Biochemist: A methionine sits midway along a strand of the target, a DUF6941 family protein from Solirubrobacterales, and an 89-residue minibinder lies against it.

The target is: MNVDWVIPCRYVEVHDNLGSMIGAGIDTFWIPELPAPLQVMLAVRLSATGEELAPGIQHVLRTLVTDPHGEVVFEAQMEFEADAESSQAEWLNSMVMPTVVQFEASEAGTYQLEQSVDGNSQSIPLHVVEGAPE

The starting binder is: MSFFSLLVLFFVIDFDSKGFVISLKLRLFFVTSDGDEVDISISIDLEKYEDGDEEELELENENGKYKVVVKVLKKGNQITVIVSIFKIN

Here is the predicted structure of the unmutated complex.
């Protein structure tokens, strides 16, 4: 299974496996006072062949956030098994998965968010700025 | 201060040649503003939940007690799993 893309958004919802994204590409978060919780919304596209989705195959989905010093401040790991009924086992299947992550931001700087599935990953920066925009 | 970790997942059930989730194990690790490390593992049997069902779990580790709330929403082909974590004492 692969991560095709990870898009940070101000808001995302999914209907009929189609994402509706507001503020797609947000990369800077203004926080009045630190430390504070930071909530990040993501649109994640996953893809797999029908064979990869067969019963008995375990998949590992991981979201990892590191602080500006490279220290891990959040990790969510999911192990799951899928079942696909398919006459087209070799065809690539995809889904858009909305994901919300909340972690404690203790300092300003550039955090890194890595989304992986089965060892395949995409990373995005999260720039945290203390203060208020105008 | 209580810290929340929220993970929202959508799973497609019975959608043509697309897969659906039949089992779920979740591990969460995070650091609070107080420097406490929280490491929680749960297993979720999605077949036992109906739309809007909630389950509360209490977990205890060396850092304290935590209340974990699992909420499952089922709308058409989509399953949303919301996991909320609260520190208690």
């Amino acid at each position: 299974m692969n991560v095709d893309w990870v898009i940070p958004c101000r808001y995302v919802e999914v209907h009929d496996n189609l994402g509706s994204m507001i503020g797609a590409g947000i990369d800077t978060f203004w926080i009045p006072e630190l430390p504070a919780p930071l909530q990040v919304m993501l649109a994640v596209r996953l893809s797999a062949t029908g064979e990869e989705l067969a019963p008995g195959i375990q998949h590992v989905l991981r979201t990892l956030v590191t602080d500006p010093h490279g220290e891990v401040v959040f990790e969510a790991q999911m192990e799951f098994e899928a079942d696909a009924e398919s006459s087209q086992a070799e065809w690539l299947n995809s889904m858009v998965m909305p994901t919300v992550v909340q972690f404690e931001a203790s300092e300003a700087g550039t955090y890194q968010l890595e989304q992986s599935v089965d060892g395949n990953s995409q990373s995005i920066p999260l720039h945290v700025v203390e203060g208020a925009p105008e | 201060m209580s810290f929340f970790s929220l993970l929202v997942l959508f799973f497609v059930i019975d959608f043509d040649s697309k897969g659906f989730v039949i089992s779920l194990k979740l591990r969460l690790f995070f650091v609070t503003s107080d420097g406490d490390e929280v490491d929680i593992s749960i297993s979720i049997d999605l077949e036992k939940y109906e739309d809007g069902d909630e389950e509360e779990l209490e977990l205890e580790n060396e850092n304290g007690k935590y209340k974990v709330v699992v909420k499952v929403l089922k709308k058409g082909n989509q399953i949303t799993v919301i996991v909320s974590i609260f520190k208690i004492n």

Structural biologist: That is the target's M78, met by the binder's L9 and L24. All structures and binding effects here come from calculation, not experiment. Each step changes the parent, the best binder so far.

Biochemist: Are F10T, G19F, F20Y and V21I predicted to weaken or strengthen the grip?

Structural biologist: Strengthen it greatly, giving a new parent. In the binder's loop, glycine only grazed the target, whereas F19 nestles among its M1, L46, L53 and N93 to M95. I21 adds target M95, and Y20 keeps the backbone bond to D83. On the first strand, T10 trades contact with target P98 for backbone pairing with V100. Greasy burial and strand pairing plausibly both help, though the credit is shared.

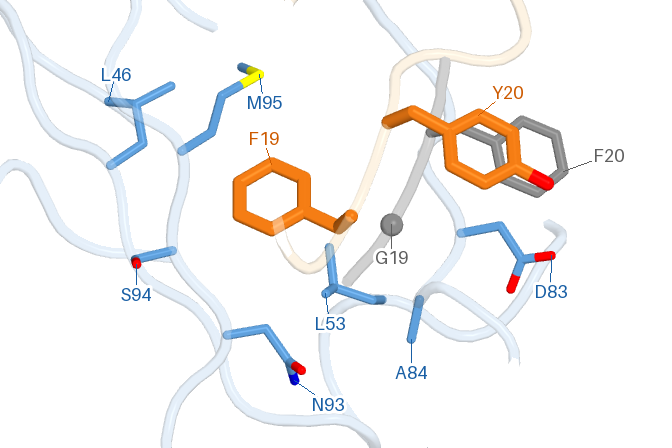
G19F and F20Y near target L46, L53, D83 and M95, with old side chains gray, new ones orange and target residues blue. In every panel, a dashed line is a polar contact in that particular model; a bond that most other predictions lack is treated as absent in the text.

Biochemist: Up, down or flat: predicted binding after S5L, L7E, I22V and S23L?

Structural biologist: Flat, so the parent stays. L5 loses hydrogen bonds to target Q102, E7 leaves F74, and V22 touches less. L23 reaches target M78, perhaps compensating.

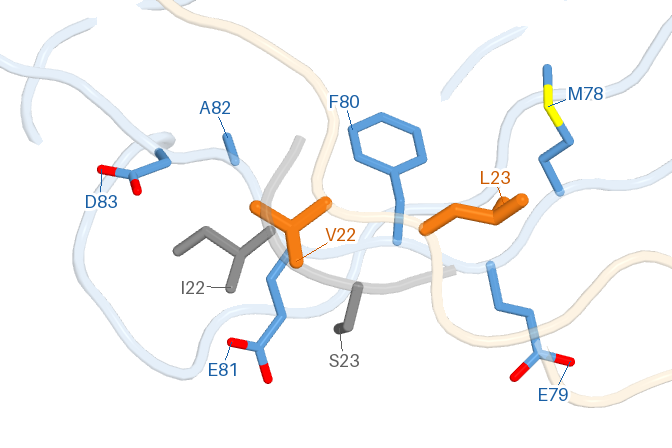
I22V and S23L beside target M78 to D83.

Biochemist: In the model, do F11W and F19M tighten or loosen the complex?

Structural biologist: They loosen it and are dropped. W11 keeps target M78 but exchanges M97 for M95. M19 retains only L53 and M95 of the ring's partners, suggesting that a flexible chain fills that pocket less well.

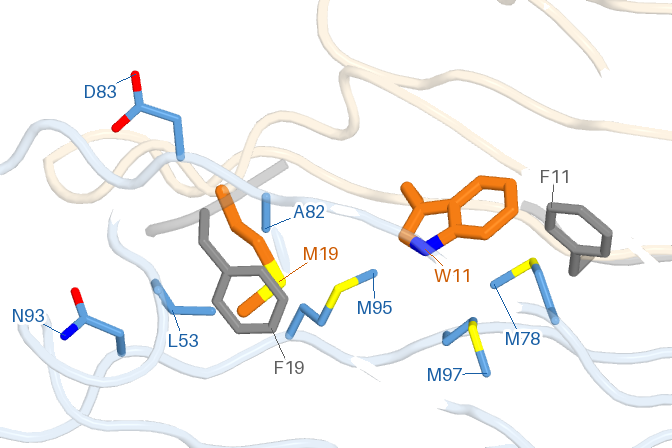
F19M and F11W with target L53, M78, M95 and M97.

Biochemist: What do L7V, Y20V, I21K and L26K do to the predicted grip?

Structural biologist: Weaken it severely. The model cannot place this binder reliably, so its contacts are unknown. The lysines replace greasy residues that met target F80, M95 and M78, where charge is probably unwelcome.

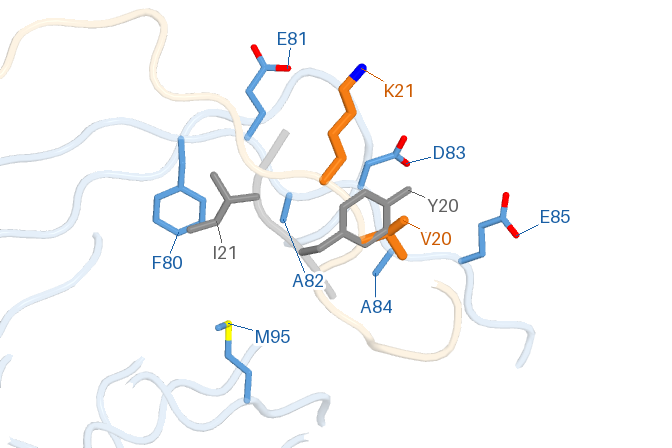
I21K and Y20V with target F80, D83 and M95.

Biochemist: Is computed binding up, down or flat after F3L and L7A?

Structural biologist: Up, and both carry forward. Position 3 has no lasting target contact either way. A7 still touches target F74, while the binder's F30 regains F74 and L9 gains A76. The smaller side chain may let its neighbors settle closer.

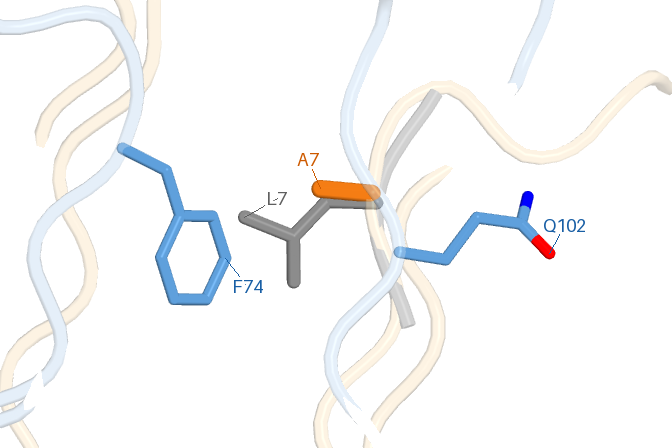
L7A near target F74 and Q102.

Biochemist: Tighter or looser in the model with L28S, S33R and Q78N?

Structural biologist: Looser, so the parent stands. R33 forms a salt bridge with target E104 but gives up serine's hydrogen bonds there and its contact with P35. S28 bonds to the backbone of target Q77 but abandons A76, which may cost greasy burial. N78 keeps the bond to target V14.

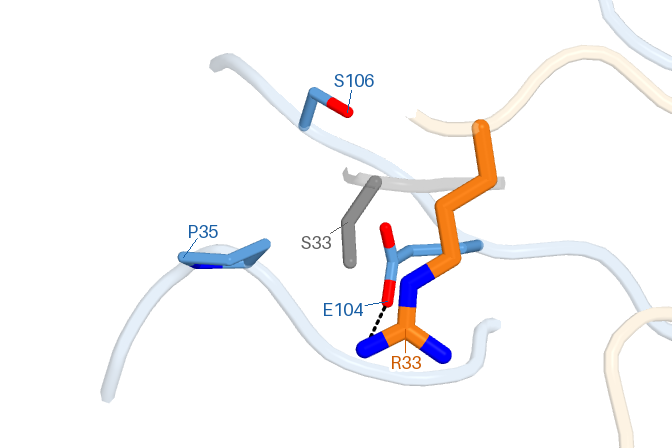
S33R near target P35, E104 and S106.

Biochemist: Should L6V, K18G and L24F weaken or strengthen the modelled grip?

Structural biologist: Strengthen it, making this the parent. V6 now rests against target E104, and F24 offers M78 a ring, a good partner for methionine. G18 keeps its backbone bond to target S94 but loses E85 and N93. Glycine may ease the loop's fit, since F19 gains target S47 and I21 gains M78, but no change is isolated.

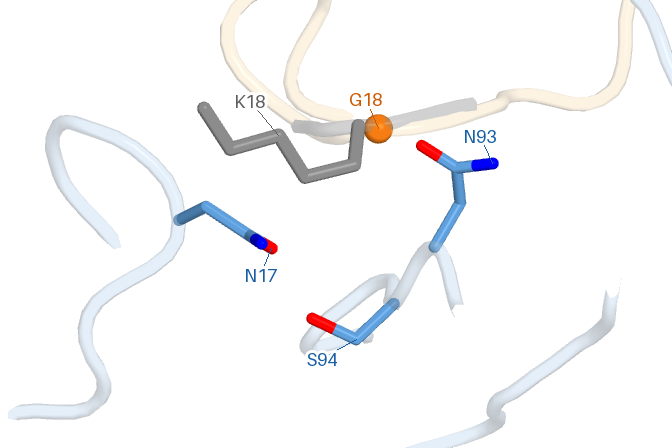
K18G beside target N17, N93 and S94.

Biochemist: Which way does predicted binding go after V8M, R27S and S33V?

Structural biologist: It stays flat, and none is kept. M8 adds target Q39 and V100. S27 loses the salt bridge to target E75 and V33 a hydrogen bond to E104, but both retain their backbone bonds.

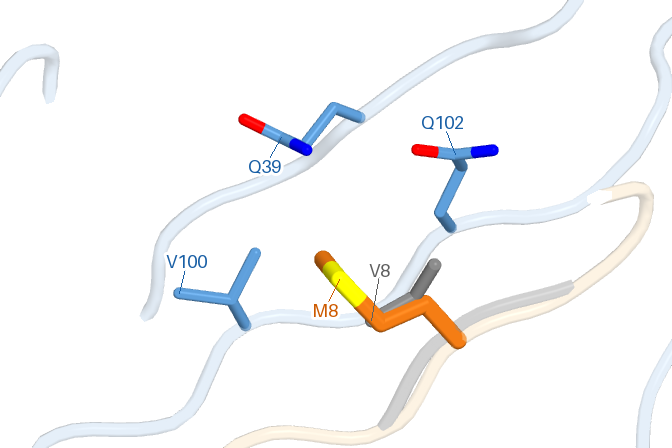
V8M with target Q39, V100 and Q102.

Biochemist: Do V8M, D16N and F29H tighten or loosen the modelled complex?

Structural biologist: Neither. The binder's D16 sat near the target's own D16, and asparagine replaces that repulsion with a hydrogen bond. M8 again reaches farther, but H29 loses target V72, so the effects may cancel.

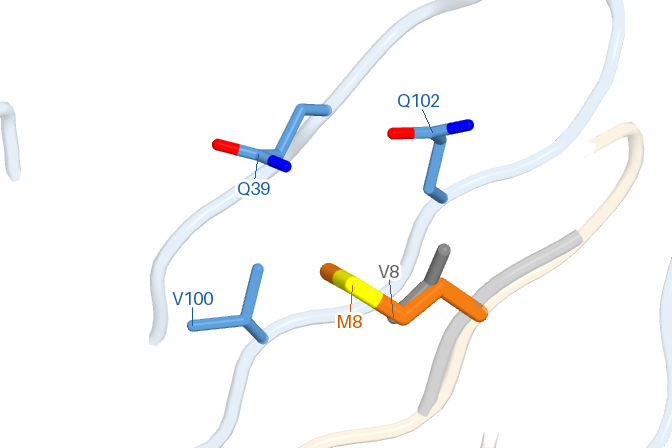
V8M near target Q39, V100 and Q102.

Biochemist: Is the predicted grip weaker or stronger with V6R, F24Q and S33N?

Structural biologist: Weaker, so they are dropped. R6 makes a salt bridge with target E104, and N33 preserves serine's contacts. Polar Q24 leaves target M78, however, and I21 loses M95. That lost greasy contact is the likeliest cause.

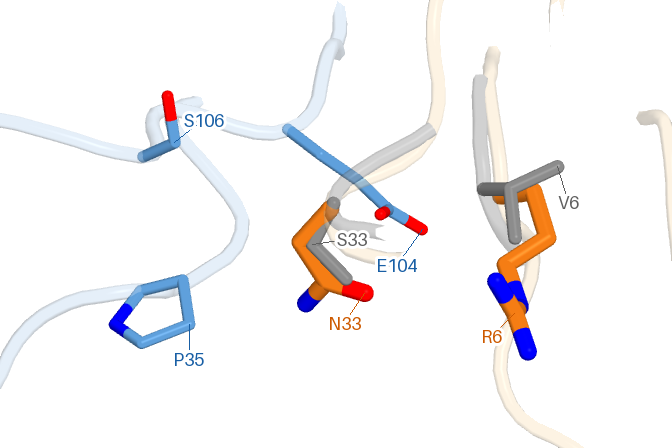
S33N and V6R around target P35, E104 and S106.

Biochemist: Up, down or flat in the prediction for V8I, D16E, G18A and R27V?

Structural biologist: Flat. I8 behaves like valine, E16 still faces the negative charge of target D16, and A18 adds N93. V27 sheds the bridge to target E75, which again looks dispensable.

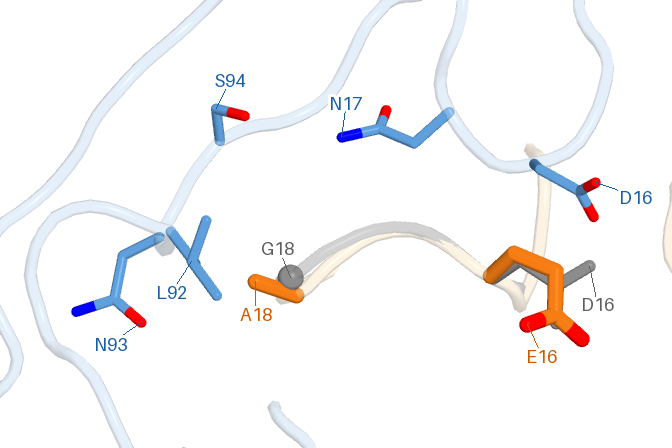
G18A and D16E near target D16, N93 and S94.

Biochemist: How does the modelled complex respond to Y20S, L28E and F30Y?

Structural biologist: It loosens sharply. S20 still bonds to target D83 but no longer lies against it. E28 and Y30 slip away from target A76 and F74, a nonpolar patch that probably suits neither a charge nor an added hydroxyl.

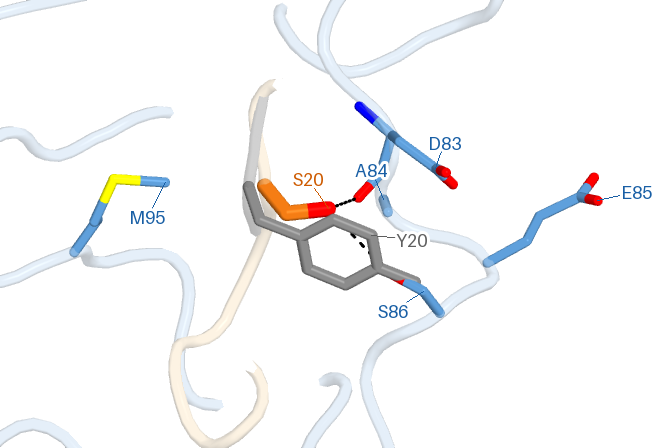
Y20S beside target D83 to S86 and M95.

Biochemist: Do V8M and S33V by themselves weaken or strengthen the predicted grip?

Structural biologist: Neither, it is essentially unchanged. M8 gains target Q39 and V100, while V33 holds P35 and E104 without serine's hydroxyl, which therefore seems optional.

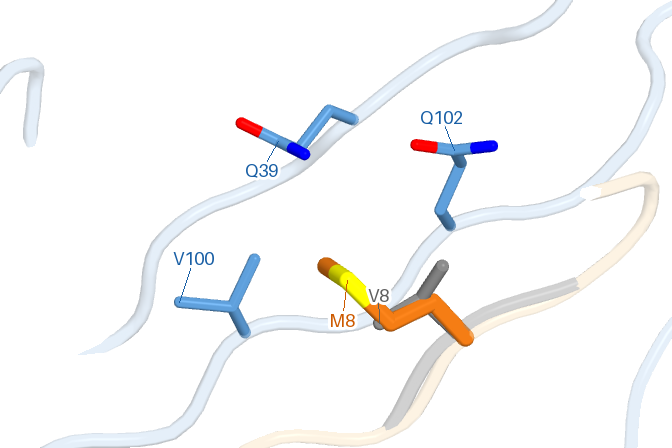
V8M against target Q39, V100 and Q102.

Biochemist: Does computed binding rise or fall after Y20F, R27K and F29Y?

Structural biologist: It stays level. These are conservative changes: F20 keeps target D83, Y29 keeps V72 and leans on E75, and K27 moves the salt bridge from E75 to E79.

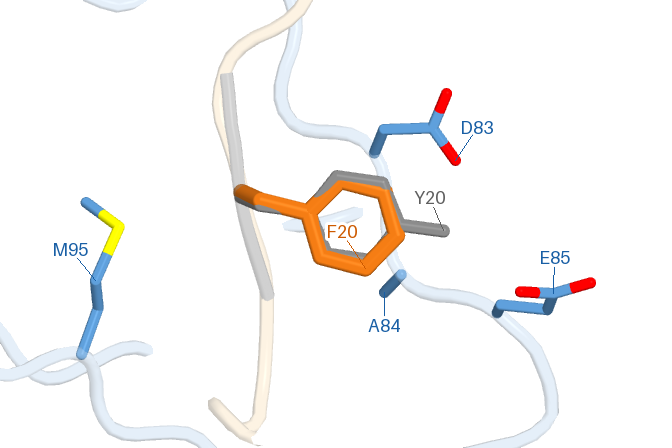
Y20F near target D83, A84, E85 and M95.

Biochemist: In the model, do V8M and S23K tighten or loosen things?

Structural biologist: Neither. K23, like serine, only brushes target E79 to E81, forming no salt bridge, and the wider reach of M8 again brings no evident gain.

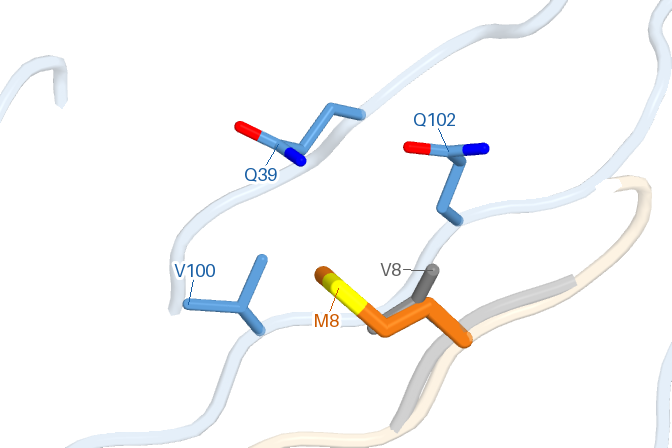
V8M beside target Q39, V100 and Q102.

Biochemist: Are F19L, I21N, I22V and S33L expected to weaken or strengthen the grip?

Structural biologist: Weaken it. L19 keeps most of the pocket but loses target M95. N21 gains a backbone bond to target E81 while abandoning M78, F80 and M95, and V22 leaves D83. L33 loses a hydrogen bond to E104. The loop's reduced greasy contact probably matters most.

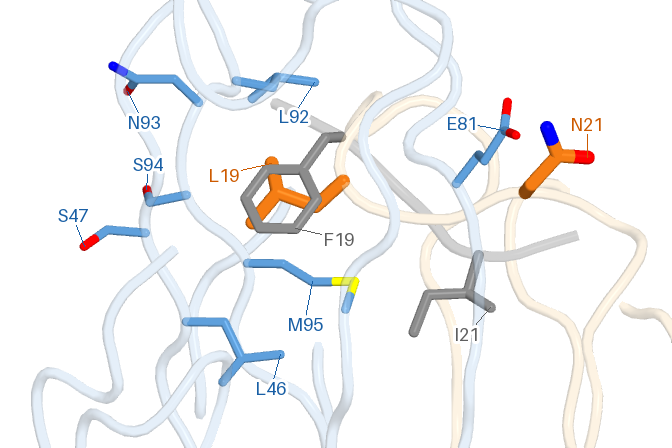
F19L and I21N with target L46, S47, E81 and M95.

Biochemist: Up, down or flat: predicted binding after L9K, R27E and Q78M?

Structural biologist: Far down. K9 leaves target A76 for T63 and T99, and the binder's V8 loses its pairing with Q102, suggesting a displaced first strand. E27 brings negative charge near target E79, and methionine at binder position 78 loses the bond to target V14.

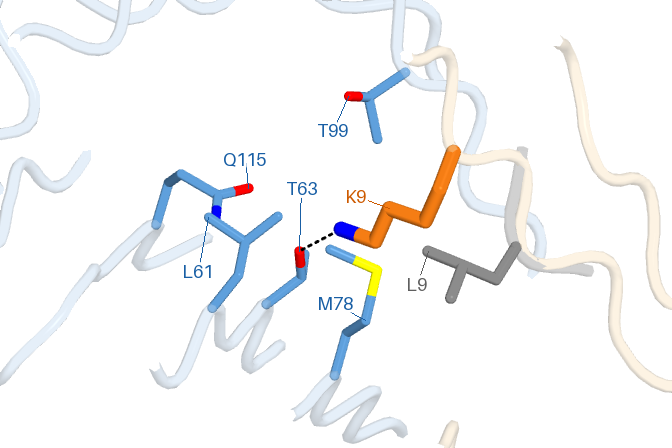
L9K near target T63, M78 and T99, with the old binder laid onto the new pose.

Biochemist: Is the modelled complex tighter or looser with V8Q, Y20F and V70T?

Structural biologist: Neither. Q8 keeps the backbone bond to target Q102 despite losing the packing there, F20 stands in for tyrosine at D83, and position 70 makes no lasting target contact.

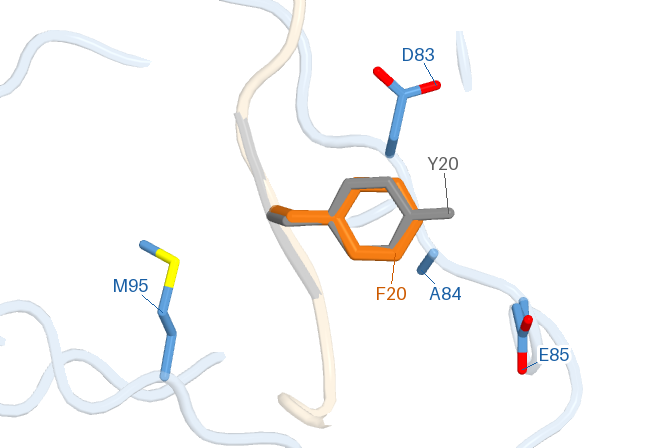
Y20F alongside target D83, A84, E85 and M95.

Biochemist: Which design comes out best?

Structural biologist: The parent from step seven, predicted to bind far better than the start, with a confidently modelled interface. It carries F3L, L6V, L7A, F10T, K18G, G19F, F20Y, V21I and L24F.

Its sequence is: MSLFSVAVLTFVIDFDSGFYIISFKLRLFFVTSDGDEVDISISIDLEKYEDGDEEELELENENGKYKVVVKVLKKGNQITVIVSIFKIN

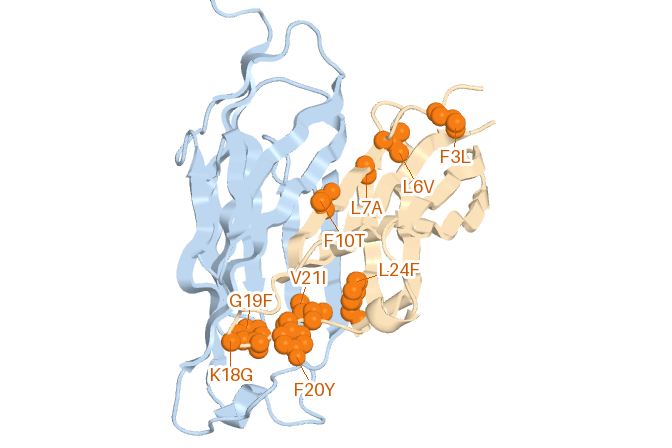
The final complex, with the target pale blue, the binder pale orange and side chains that differ from the start as orange spheres.

Biochemist: What does this target want from a binder?

Structural biologist: The predictions favor backbone pairing on two sides: the binder's first strand with target P98, V100 and Q102, and its second with V73 to E79. They also favor nonpolar side chains: F19 in the pocket by target L46, L53 and M95, I21 against F80, F11 and F24 against M78, L9 and L28 against A76, and F30 against F74. Small residues suit binder positions 7 and 18, and an aromatic ring suits 20, while 8, 27 and 33 tolerate several replacements.

Designs with polar or charged residues at binder positions 9, 21, 24 or 28 fare worse in the model, as do those without the ring at 19. Those changes always come with others, so individual blame is inferred. Avoid trading nonpolar contact for a salt bridge to target E104, as neither design making that bridge comes out ahead.